An arginine stands out among the acidic and aromatic side chains on the helical face of the target, a toxin from Gammaproteobacteria. The binder is a nanobody, numbered sequentially along its chain. All structures and binding outcomes here come from computation, not measurement.

Target sequence: MSEYRLSEAAEQDLRDMYEFGFREFGELQADQFYNKLFDRIELMIDSPMLGKAADEIYPGLRRFEFTPYVVFYQIKDYGIYVLRLLRQSQIVKARHFETSLESDS

Starting nanobody: EVQLQASGGGFVQPGGSLRLSCAASGYLGGYPYMGWFRQAPGKEREFVSAIKRSSSSETYYADSVKGRFTISRDNSKNTVYLQMNSLRAEDTATYYCAPALYPTYRGGTVGYDYWGQGTQVTVSS

The predicted pose of the binder on its target:
């Protein structure tokens, strides 16, 4: 069984993304972009190896492009854990993910 | 600041119906959905239904209520409704409305911290 879960930071990134899209392009465009993002997340649940490894940034990290964003995730036994959604133009460092890690307990 | 007010609860017999309302004031930016959630004493809060805030009107339901509950909106009143039909004892709970990031809730937050008081629905003979 496959599912997705989002870190609190990824949820904030989603809010920021939707707000940006709403402000710059209006509700229809923001909604369509948002729907396409979740369609892609559903695809990644089924085929999590389609993204690229990003171990050079943080061990076990993977990413997929969703222009103008990059979605960072880890493969988990239940599916995928989305750590962050960051703009492609950002300089990405390990600290972007340290507070997003899923707790074992 | 967003204010959400759920209302319309009450006491009803099994098989009865109730209609809940959720009026929102303020801007709900960043949250594409409005959702209904419920919590019975001693249980965790669970997802009931959600509707997309956009004109697409996409709706979502928990399996336990599918076919019995209908979510809808009135854009002119900035209000979301939950029509509850064929009510059962297990539907007894406090019902809450909240904005939501996505239609399903899997052990994380719905991206909103202010749940309000909710409205009580009691189904008993």
């Amino acid at each position: 069984m496959s599912e997705y879960r989002l870190s609190e930071a990824a949820e904030q990134d989603l809010r920021d993304m939707y707000e940006f899209g709403f402000r710059e392009f209006g509700e229809l465009q923001a909604d369509q972009f948002y729907n396409k993002l979740f369609d892609r997340i559903e695809l990644m649940i089924d085929s999590p190896m389609l993204g690229k490894a990003a171990d050079e940034i943080y061990p076990g990290l993977r990413r997929f492009e969703f222009t103008p964003y990059v979605v960072f995730y880890q493969i988990k036994d239940y599916g995928i854990y989305v750590l962050r959604l960051l703009r492609q133009s950002q300089i990405v460092k390990a600290r972007h993910f340290e507070t997003s890690l899923e707790s074992d307990s | 600041e967003v204010q959400l007010q759920a209302s319309g609860g009450g006491f009803v017999q099994p098989g009865g119906s109730l209609r809940l309302s959720c009026a929102a004031s303020g801007y709900l930016g960043g949250y594409p959905y409005m959702g209904w959630f419920r919590q019975a004493p001693g249980k965790e809060r669970e997802f009931v239904s959600a509707i997309k805030r956009s004109s697409s009107s996409e709706t979502y339901y928990a399996d336990s209520v599918k076919g019995r509950f209908t979510i809808s909106r009135d854009n002119s009143k900035n209000t979301v409704y939950l029509q509850m039909n064929s009510l059962r004892a297990e539907d007894t709970a406090t019902y809450y409305c909240a904005p939501a990031l996505y239609p399903t809730y899997r052990g994380g937050t719905v991206g909103y911290d202010y749940w309000g008081q909710g409205t009580q629905v009691t189904v008993s003979s």

Each trial swaps binder residues in the template, the best design so far, and is compared with it.

The first trial, p.Thr104Ser + p.Thr109Val + p.Gly111Asn, changes CDR3. Thr104 grazes target Tyr4, Thr109 hydrogen-bonds to target Glu11, and Gly111 has no steady contact. The set is predicted to be neutral, so the template stays. Val109 cannot keep the hydrogen bond, but binder Leu101 gains packing on target Leu14, which may compensate.

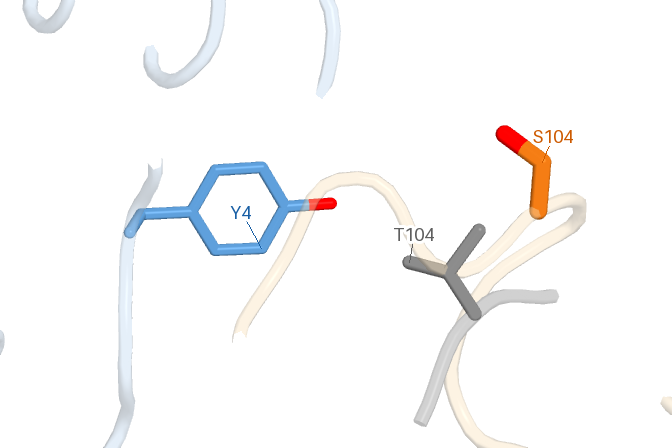
The p.Thr104Ser swap beside target Tyr4, with the old side chain gray, the new one orange and target residues blue. Dashes in these pictures mark polar contacts in a single prediction; some don't hold up in repeat predictions, and the text doesn't count them.

In p.Val110Gly, the CDR3 valine has no lasting contact with the target. The variant is predicted to bind better and becomes the template. The Gly110 backbone hydrogen-bonds to target Arg15, while binder Tyr27 and Gly30 gain hydrogen bonds to target Glu19. Removing the branched side chain probably lets the loops settle closer to the helix.

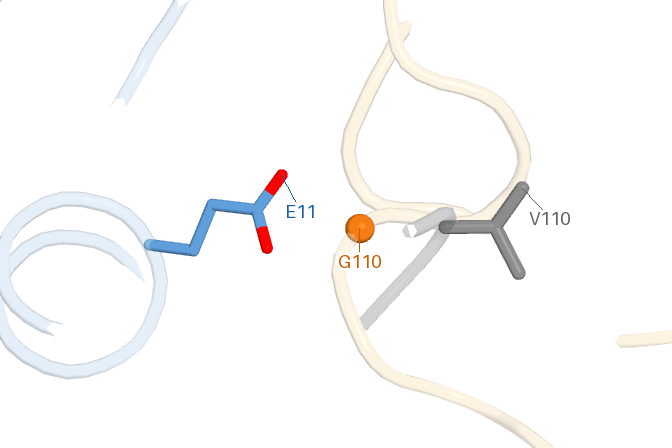
The p.Val110Gly swap with target Glu11.

Next comes p.Ser55Gly + p.Tyr102Arg + p.Tyr112Arg. Ser55 in CDR2 and Tyr112 in CDR3 hold nothing steadily, while Tyr102 lies against target Tyr4, Glu11 and Phe38 and hydrogen-bonds to Glu11. Together the swaps are predicted to be beneficial, and all are kept. In a shifted pose, the Gly55 backbone bonds to target Glu27, Arg102 bonds to target Asn35 and rests on Phe38, and Arg112 forms a salt bridge with target Glu8. Positive charge plausibly suits this acidic surface, though no swap can be credited alone.

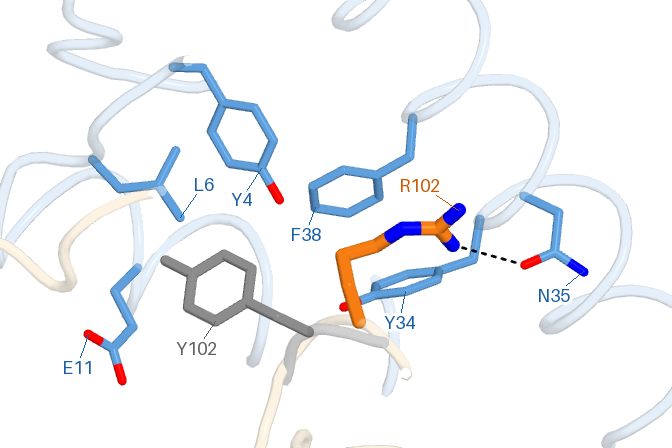
The p.Tyr102Arg swap among target Tyr4, Glu11, Asn35 and Phe38.

With p.Gly29Asn + p.Gly30Ser + p.Tyr114Leu, two CDR1 glycines and a CDR3 tyrosine change. The Gly29 backbone bonds to target Arg15, Gly30 skims target Arg15, Tyr18 and Glu19, and Tyr114 brushes Arg15. This combination is predicted to be deleterious and is dropped. Asn29 packs on target Phe22 and Ser30 on Arg15, while Leu114 has no steady partner. The new packing may not repay the lost backbone bond.

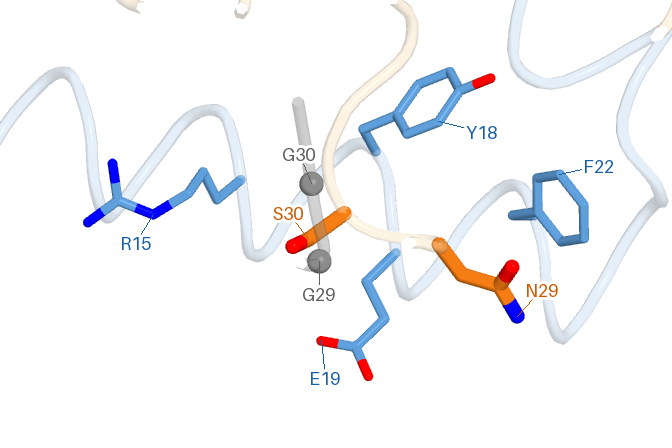
The p.Gly30Ser and p.Gly29Asn swaps near target Arg15, Tyr18, Glu19 and Phe22.

The trial p.Gly29Lys + p.Gly30Thr + p.Pro32Ile replaces the same glycines beside target Arg15, plus a proline seated on target Tyr18 and Tyr34. It is predicted to bind worse and is set aside. Ile32 keeps both tyrosines, Lys29 lies on Arg15 and Thr30 reaches target Leu14. However, the pose moves, costing binder Tyr31 its packing on Arg15 and Gly55 its bond to target Glu27. Extra bulk in CDR1 may displace the binder.

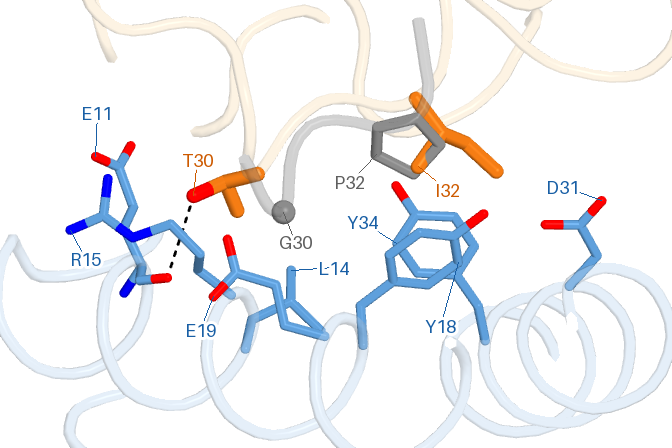
The p.Pro32Ile and p.Gly30Thr swaps with target Leu14, Arg15, Tyr18 and Tyr34.

In p.Leu28Arg + p.Lys52Arg, Leu28 of CDR1 only grazes target Arg15. Lys52 of CDR2 hydrogen-bonds to target Tyr18 and forms salt bridges with target Glu27 and Asp31. The pair is predicted to be very harmful and is discarded. Both arginines keep their predecessors' contacts, which leaves the decline unexplained.

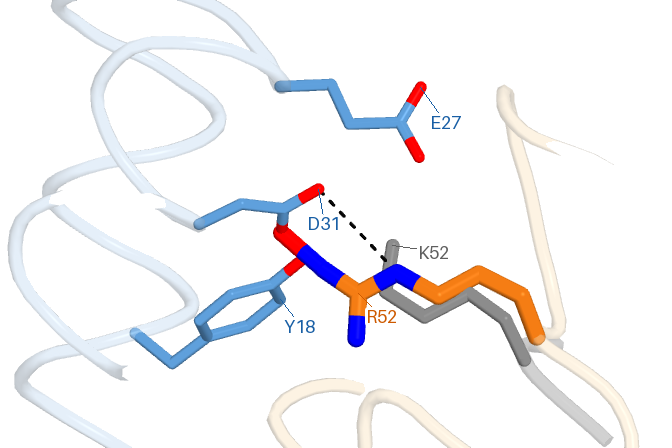
The p.Lys52Arg swap with target Tyr18, Glu27 and Asp31.

The swap p.Gly108Asp replaces a CDR3 glycine lightly touching target Leu6. It is predicted to be harmless, though no improvement, and the template is unchanged. The aspartate finds no steady partner, which probably explains its lack of effect.

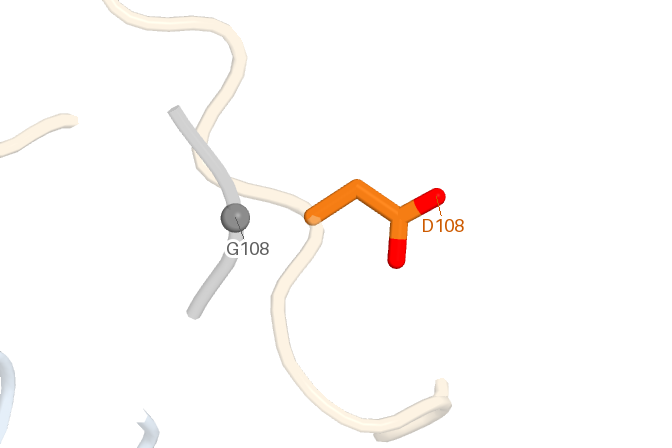
The p.Gly108Asp swap, with the old binder laid onto the new pose.

That swap returns in p.Ala100Leu + p.Thr104Ser + p.Gly108Asp. Of these CDR3 residues, only Gly108 reaches the target, faintly, at Leu6. The trio is predicted to be helpful and is carried forward. None of the new side chains makes a steady contact, so the interface offers no explanation. An effect on loop shape is possible.

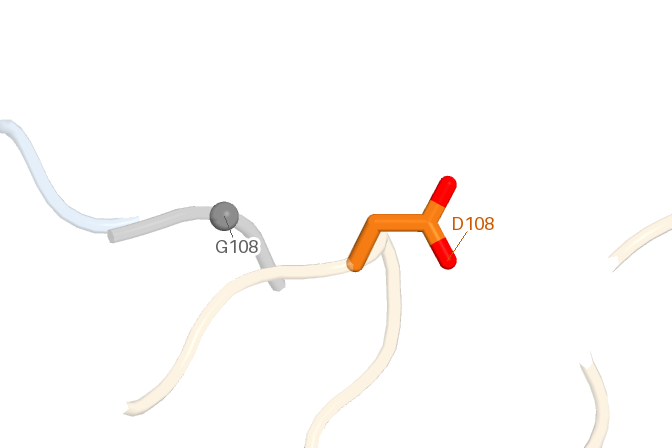
The p.Gly108Asp swap in this combination, with the old binder laid onto the new pose.

Also in CDR3 is p.Tyr105Asp + p.Thr109Pro. Tyr105 covers target Tyr4, Arg5 and Leu6 and bonds to the Leu6 backbone, while Thr109 just reaches target Glu11. The design is predicted to bind better and becomes the template. Neither new residue holds the target, but binder Asp108 now lies along the strand that Tyr105 covered. The loop seems to rearrange, perhaps stiffened by proline.

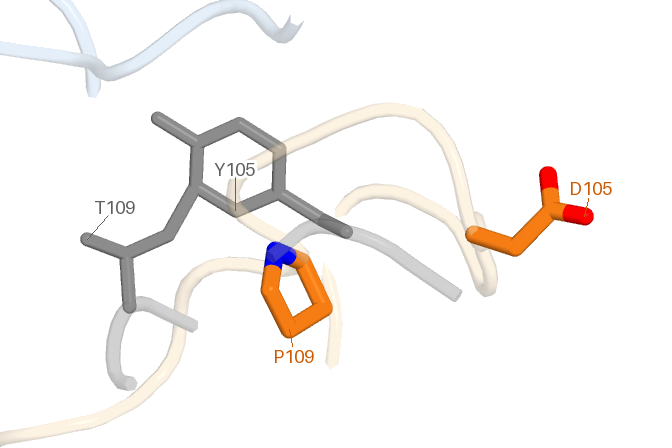
The p.Tyr105Asp and p.Thr109Pro swaps, with the old binder laid onto the new pose.

On its own, p.Gly30Thr changes the CDR1 glycine that skims target Arg15, Tyr18 and Glu19. The swap is predicted to be strongly deleterious and is not kept. No reliable pose emerges. This position probably needs glycine's small size or backbone freedom, consistent with the earlier serine and threonine variants.

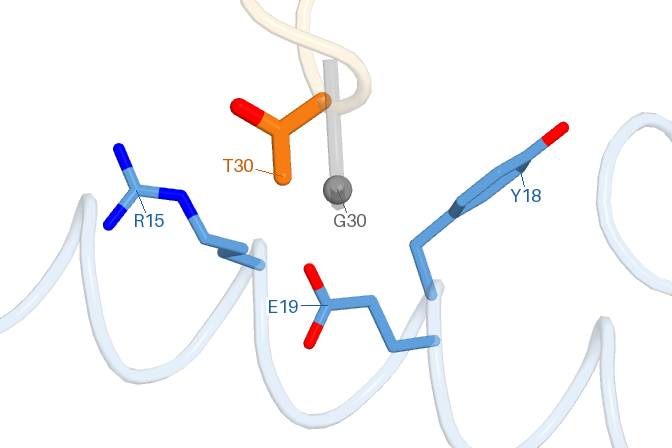
The p.Gly30Thr swap near target Arg15, Tyr18 and Glu19.

In p.Tyr31Trp + p.Asp108Gly, Tyr31 of CDR1 bonds to target Glu11 and packs on Arg15. Asp108, although near the like-charged Glu11, pairs backbones with target Tyr4, rests on Arg5 and Leu6, and bonds to the Leu6 backbone. The variant is predicted to bind much worse, and the template stands. Trp31 packs on Glu11 and Arg15 without the hydrogen bond, Gly108 merely brushes Tyr4, and binder Tyr114 loses its bond to Arg15. Either swap could be responsible.

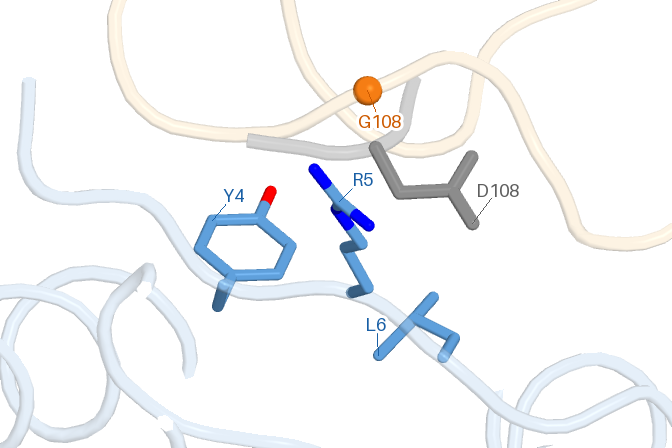
The p.Asp108Gly swap beside target Tyr4, Arg5 and Leu6.

The swap p.Tyr31Lys alters only the tyrosine spanning target Glu11 and Arg15. It is predicted to be severely harmful and is dropped. The complex has no dependable pose. Lysine could in principle pair with Glu11, but it likely fares poorly against Arg15, where an aromatic ring can lie flat.

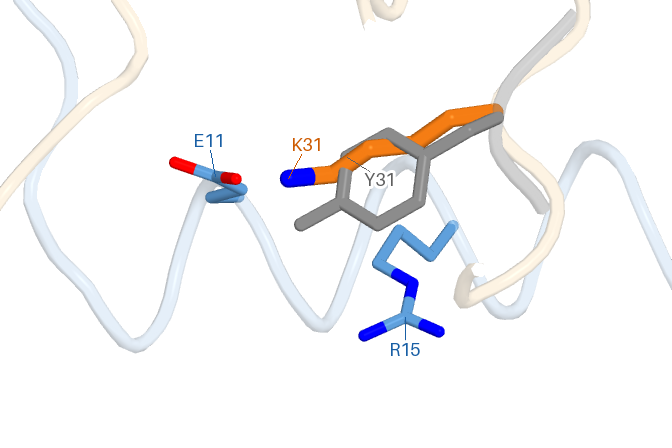
The p.Tyr31Lys variant laid onto the template's pose, with target Glu11 and Arg15.

For p.Leu28Met + p.Gly29Ile + p.Leu101Met, the starting contacts are Leu28 brushing target Arg15 and the Gly29 backbone bonding to it. Leu101 of CDR3 packs on target Glu11 and Leu14, with a backbone bond to Tyr34. Predicted to bind far worse, this variant is also dropped. Met28 drifts free, Ile29 lies on target Glu19 and Phe22, and Met101 adds packing on target Tyr34 and Phe38. Lost hydrogen bonds to target Arg15, Glu19 and Glu27 may outweigh that packing.

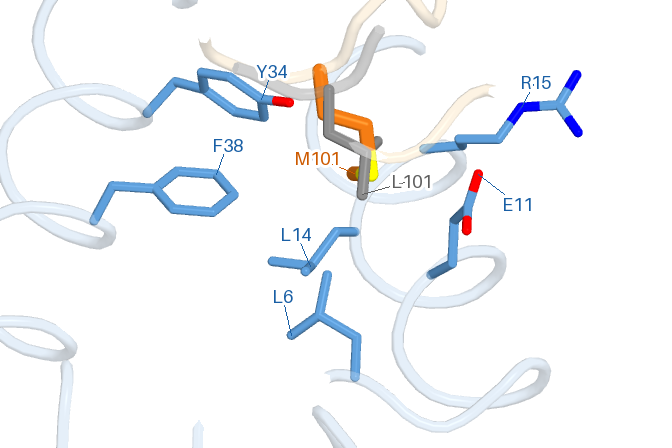
The p.Leu101Met swap among target Glu11, Leu14, Tyr34 and Phe38.

The trial p.Leu101Tyr + p.Arg102Tyr + p.Tyr114Ile changes that leucine on target Glu11 and Leu14 along with two other CDR3 residues. Arg102 engages target Asn35 and Phe38 and forms a salt bridge with Asp39, and Tyr114 bonds to target Arg15. The set is predicted to be highly deleterious and is left behind. Tyr101 packs more widely and bonds to Arg15, Tyr102 reduces the salt bridge to a hydrogen bond, and Ile114 loses touch. Binder Gly29, Tyr31 and Gly55 each lose a hydrogen bond, suggesting that the rings disturb the overall fit.

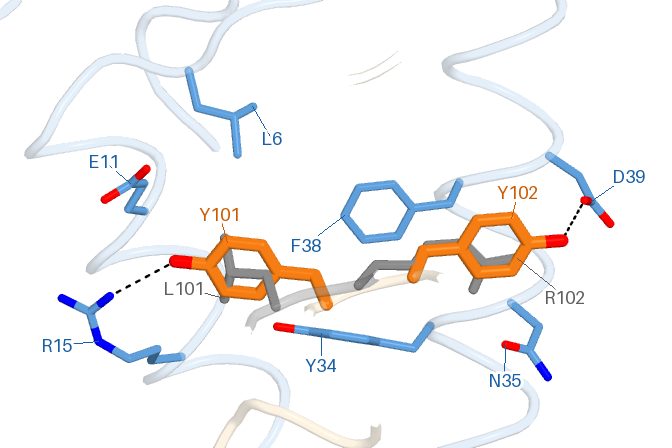
The p.Leu101Tyr and p.Arg102Tyr swaps with target Glu11, Arg15, Phe38 and Asp39.

In p.Pro32Ser + p.Ser54Ala, Pro32 sits on target Tyr18 and Tyr34, and Ser54 of CDR2 hydrogen-bonds to target Glu27. These swaps are predicted to be very harmful and are not adopted. Ser32 only grazes Tyr18, and Ala54 has no hydroxyl for Glu27. Both losses plausibly contribute.

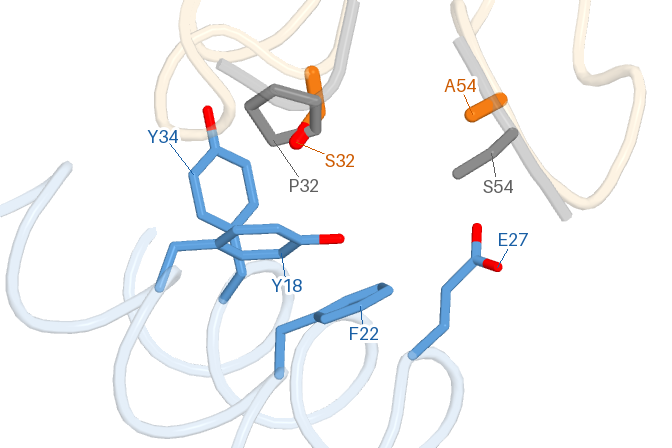
The p.Pro32Ser and p.Ser54Ala swaps near target Tyr18, Glu27 and Tyr34.

With p.Gly30Leu + p.Leu101Phe, the changes fall on the glycine beside target Arg15, Tyr18 and Glu19 and the leucine on target Glu11 and Leu14. The design is predicted to bind much worse and is discarded. It yields no trustworthy pose. Losing Gly30 may be enough, given the threonine result, so the effect of Phe101 is unknown.

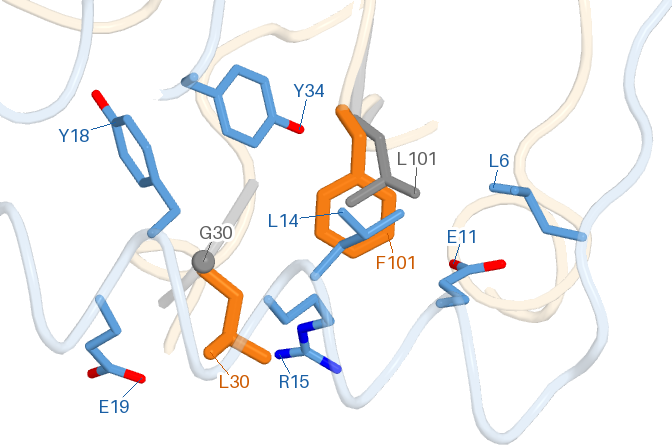
The p.Leu101Phe and p.Gly30Leu swaps laid onto the template's pose, with target Leu14, Arg15, Tyr18 and Tyr34.

Taken alone, p.Asp108Gly replaces the aspartate lying along target Tyr4, Arg5 and Leu6. The reversal is predicted to be strongly deleterious, and Asp108 stays. Gly108 leaves the strand, and binder Leu101, Gly111 and Tyr114 lose contacts with target Leu14, Glu11 and Arg15, respectively. Although neutral when first tried, the aspartate appears to anchor the remodelled CDR3.

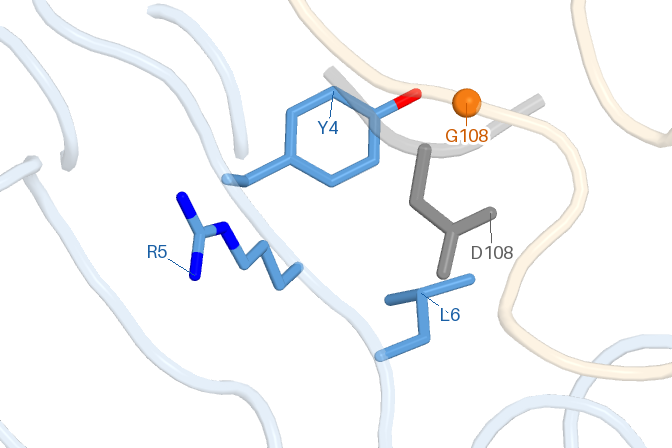
The p.Asp108Gly swap by itself, beside target Tyr4, Arg5 and Leu6.

The best design carries p.Ser55Gly + p.Ala100Leu + p.Tyr102Arg + p.Thr104Ser + p.Tyr105Asp + p.Gly108Asp + p.Thr109Pro + p.Val110Gly + p.Tyr112Arg. It is predicted to bind far better than the starting nanobody, with a confidently modelled interface.

Final sequence: EVQLQASGGGFVQPGGSLRLSCAASGYLGGYPYMGWFRQAPGKEREFVSAIKRSGSSETYYADSVKGRFTISRDNSKNTVYLQMNSLRAEDTATYYCAPLLRPSDRGDPGGRDYWGQGTQVTVSS

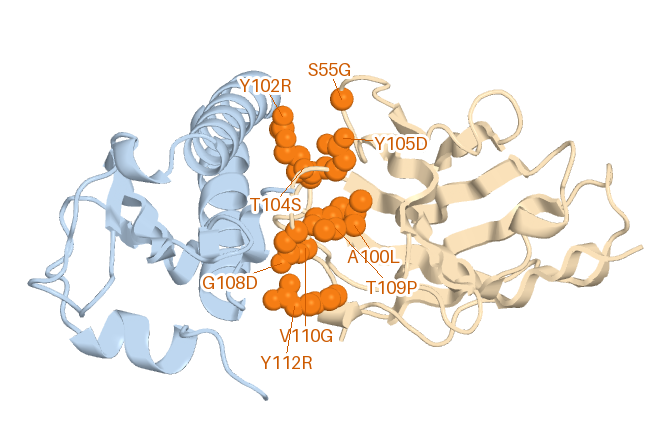
The whole final complex, with the target pale blue, the binder pale orange and side chains that differ from the start as orange spheres.

Against the target helix bearing Glu11, Arg15 and Glu19, the predictions favor binder glycines at 29 and 30 and hydrogen-bonding tyrosines at 27, 31 and 114. Compact nonpolar residues suit the neighboring surface, with Pro32 on target Tyr18 and Tyr34 and Leu101 on target Leu14. The acidic patches take positive charges and hydrogen-bond donors: binder Lys52, Ser54 and Gly55 around target Glu27 and Asp31, Arg102 at target Asp39, and Arg106 at target Asp46. Binder Arg106 and Asp108 also pair with the target's strand at Tyr4, in a loop that benefits from trimming Val110 to glycine.

The predictions argue against a side chain at binder position 30, lysine at 31, and removing Asp108 once it holds the strand. Larger residues at 29 and 101 also look unfavorable, though they are tested only in combinations. In those variants, extra packing repeatedly fails to make up for lost hydrogen bonds.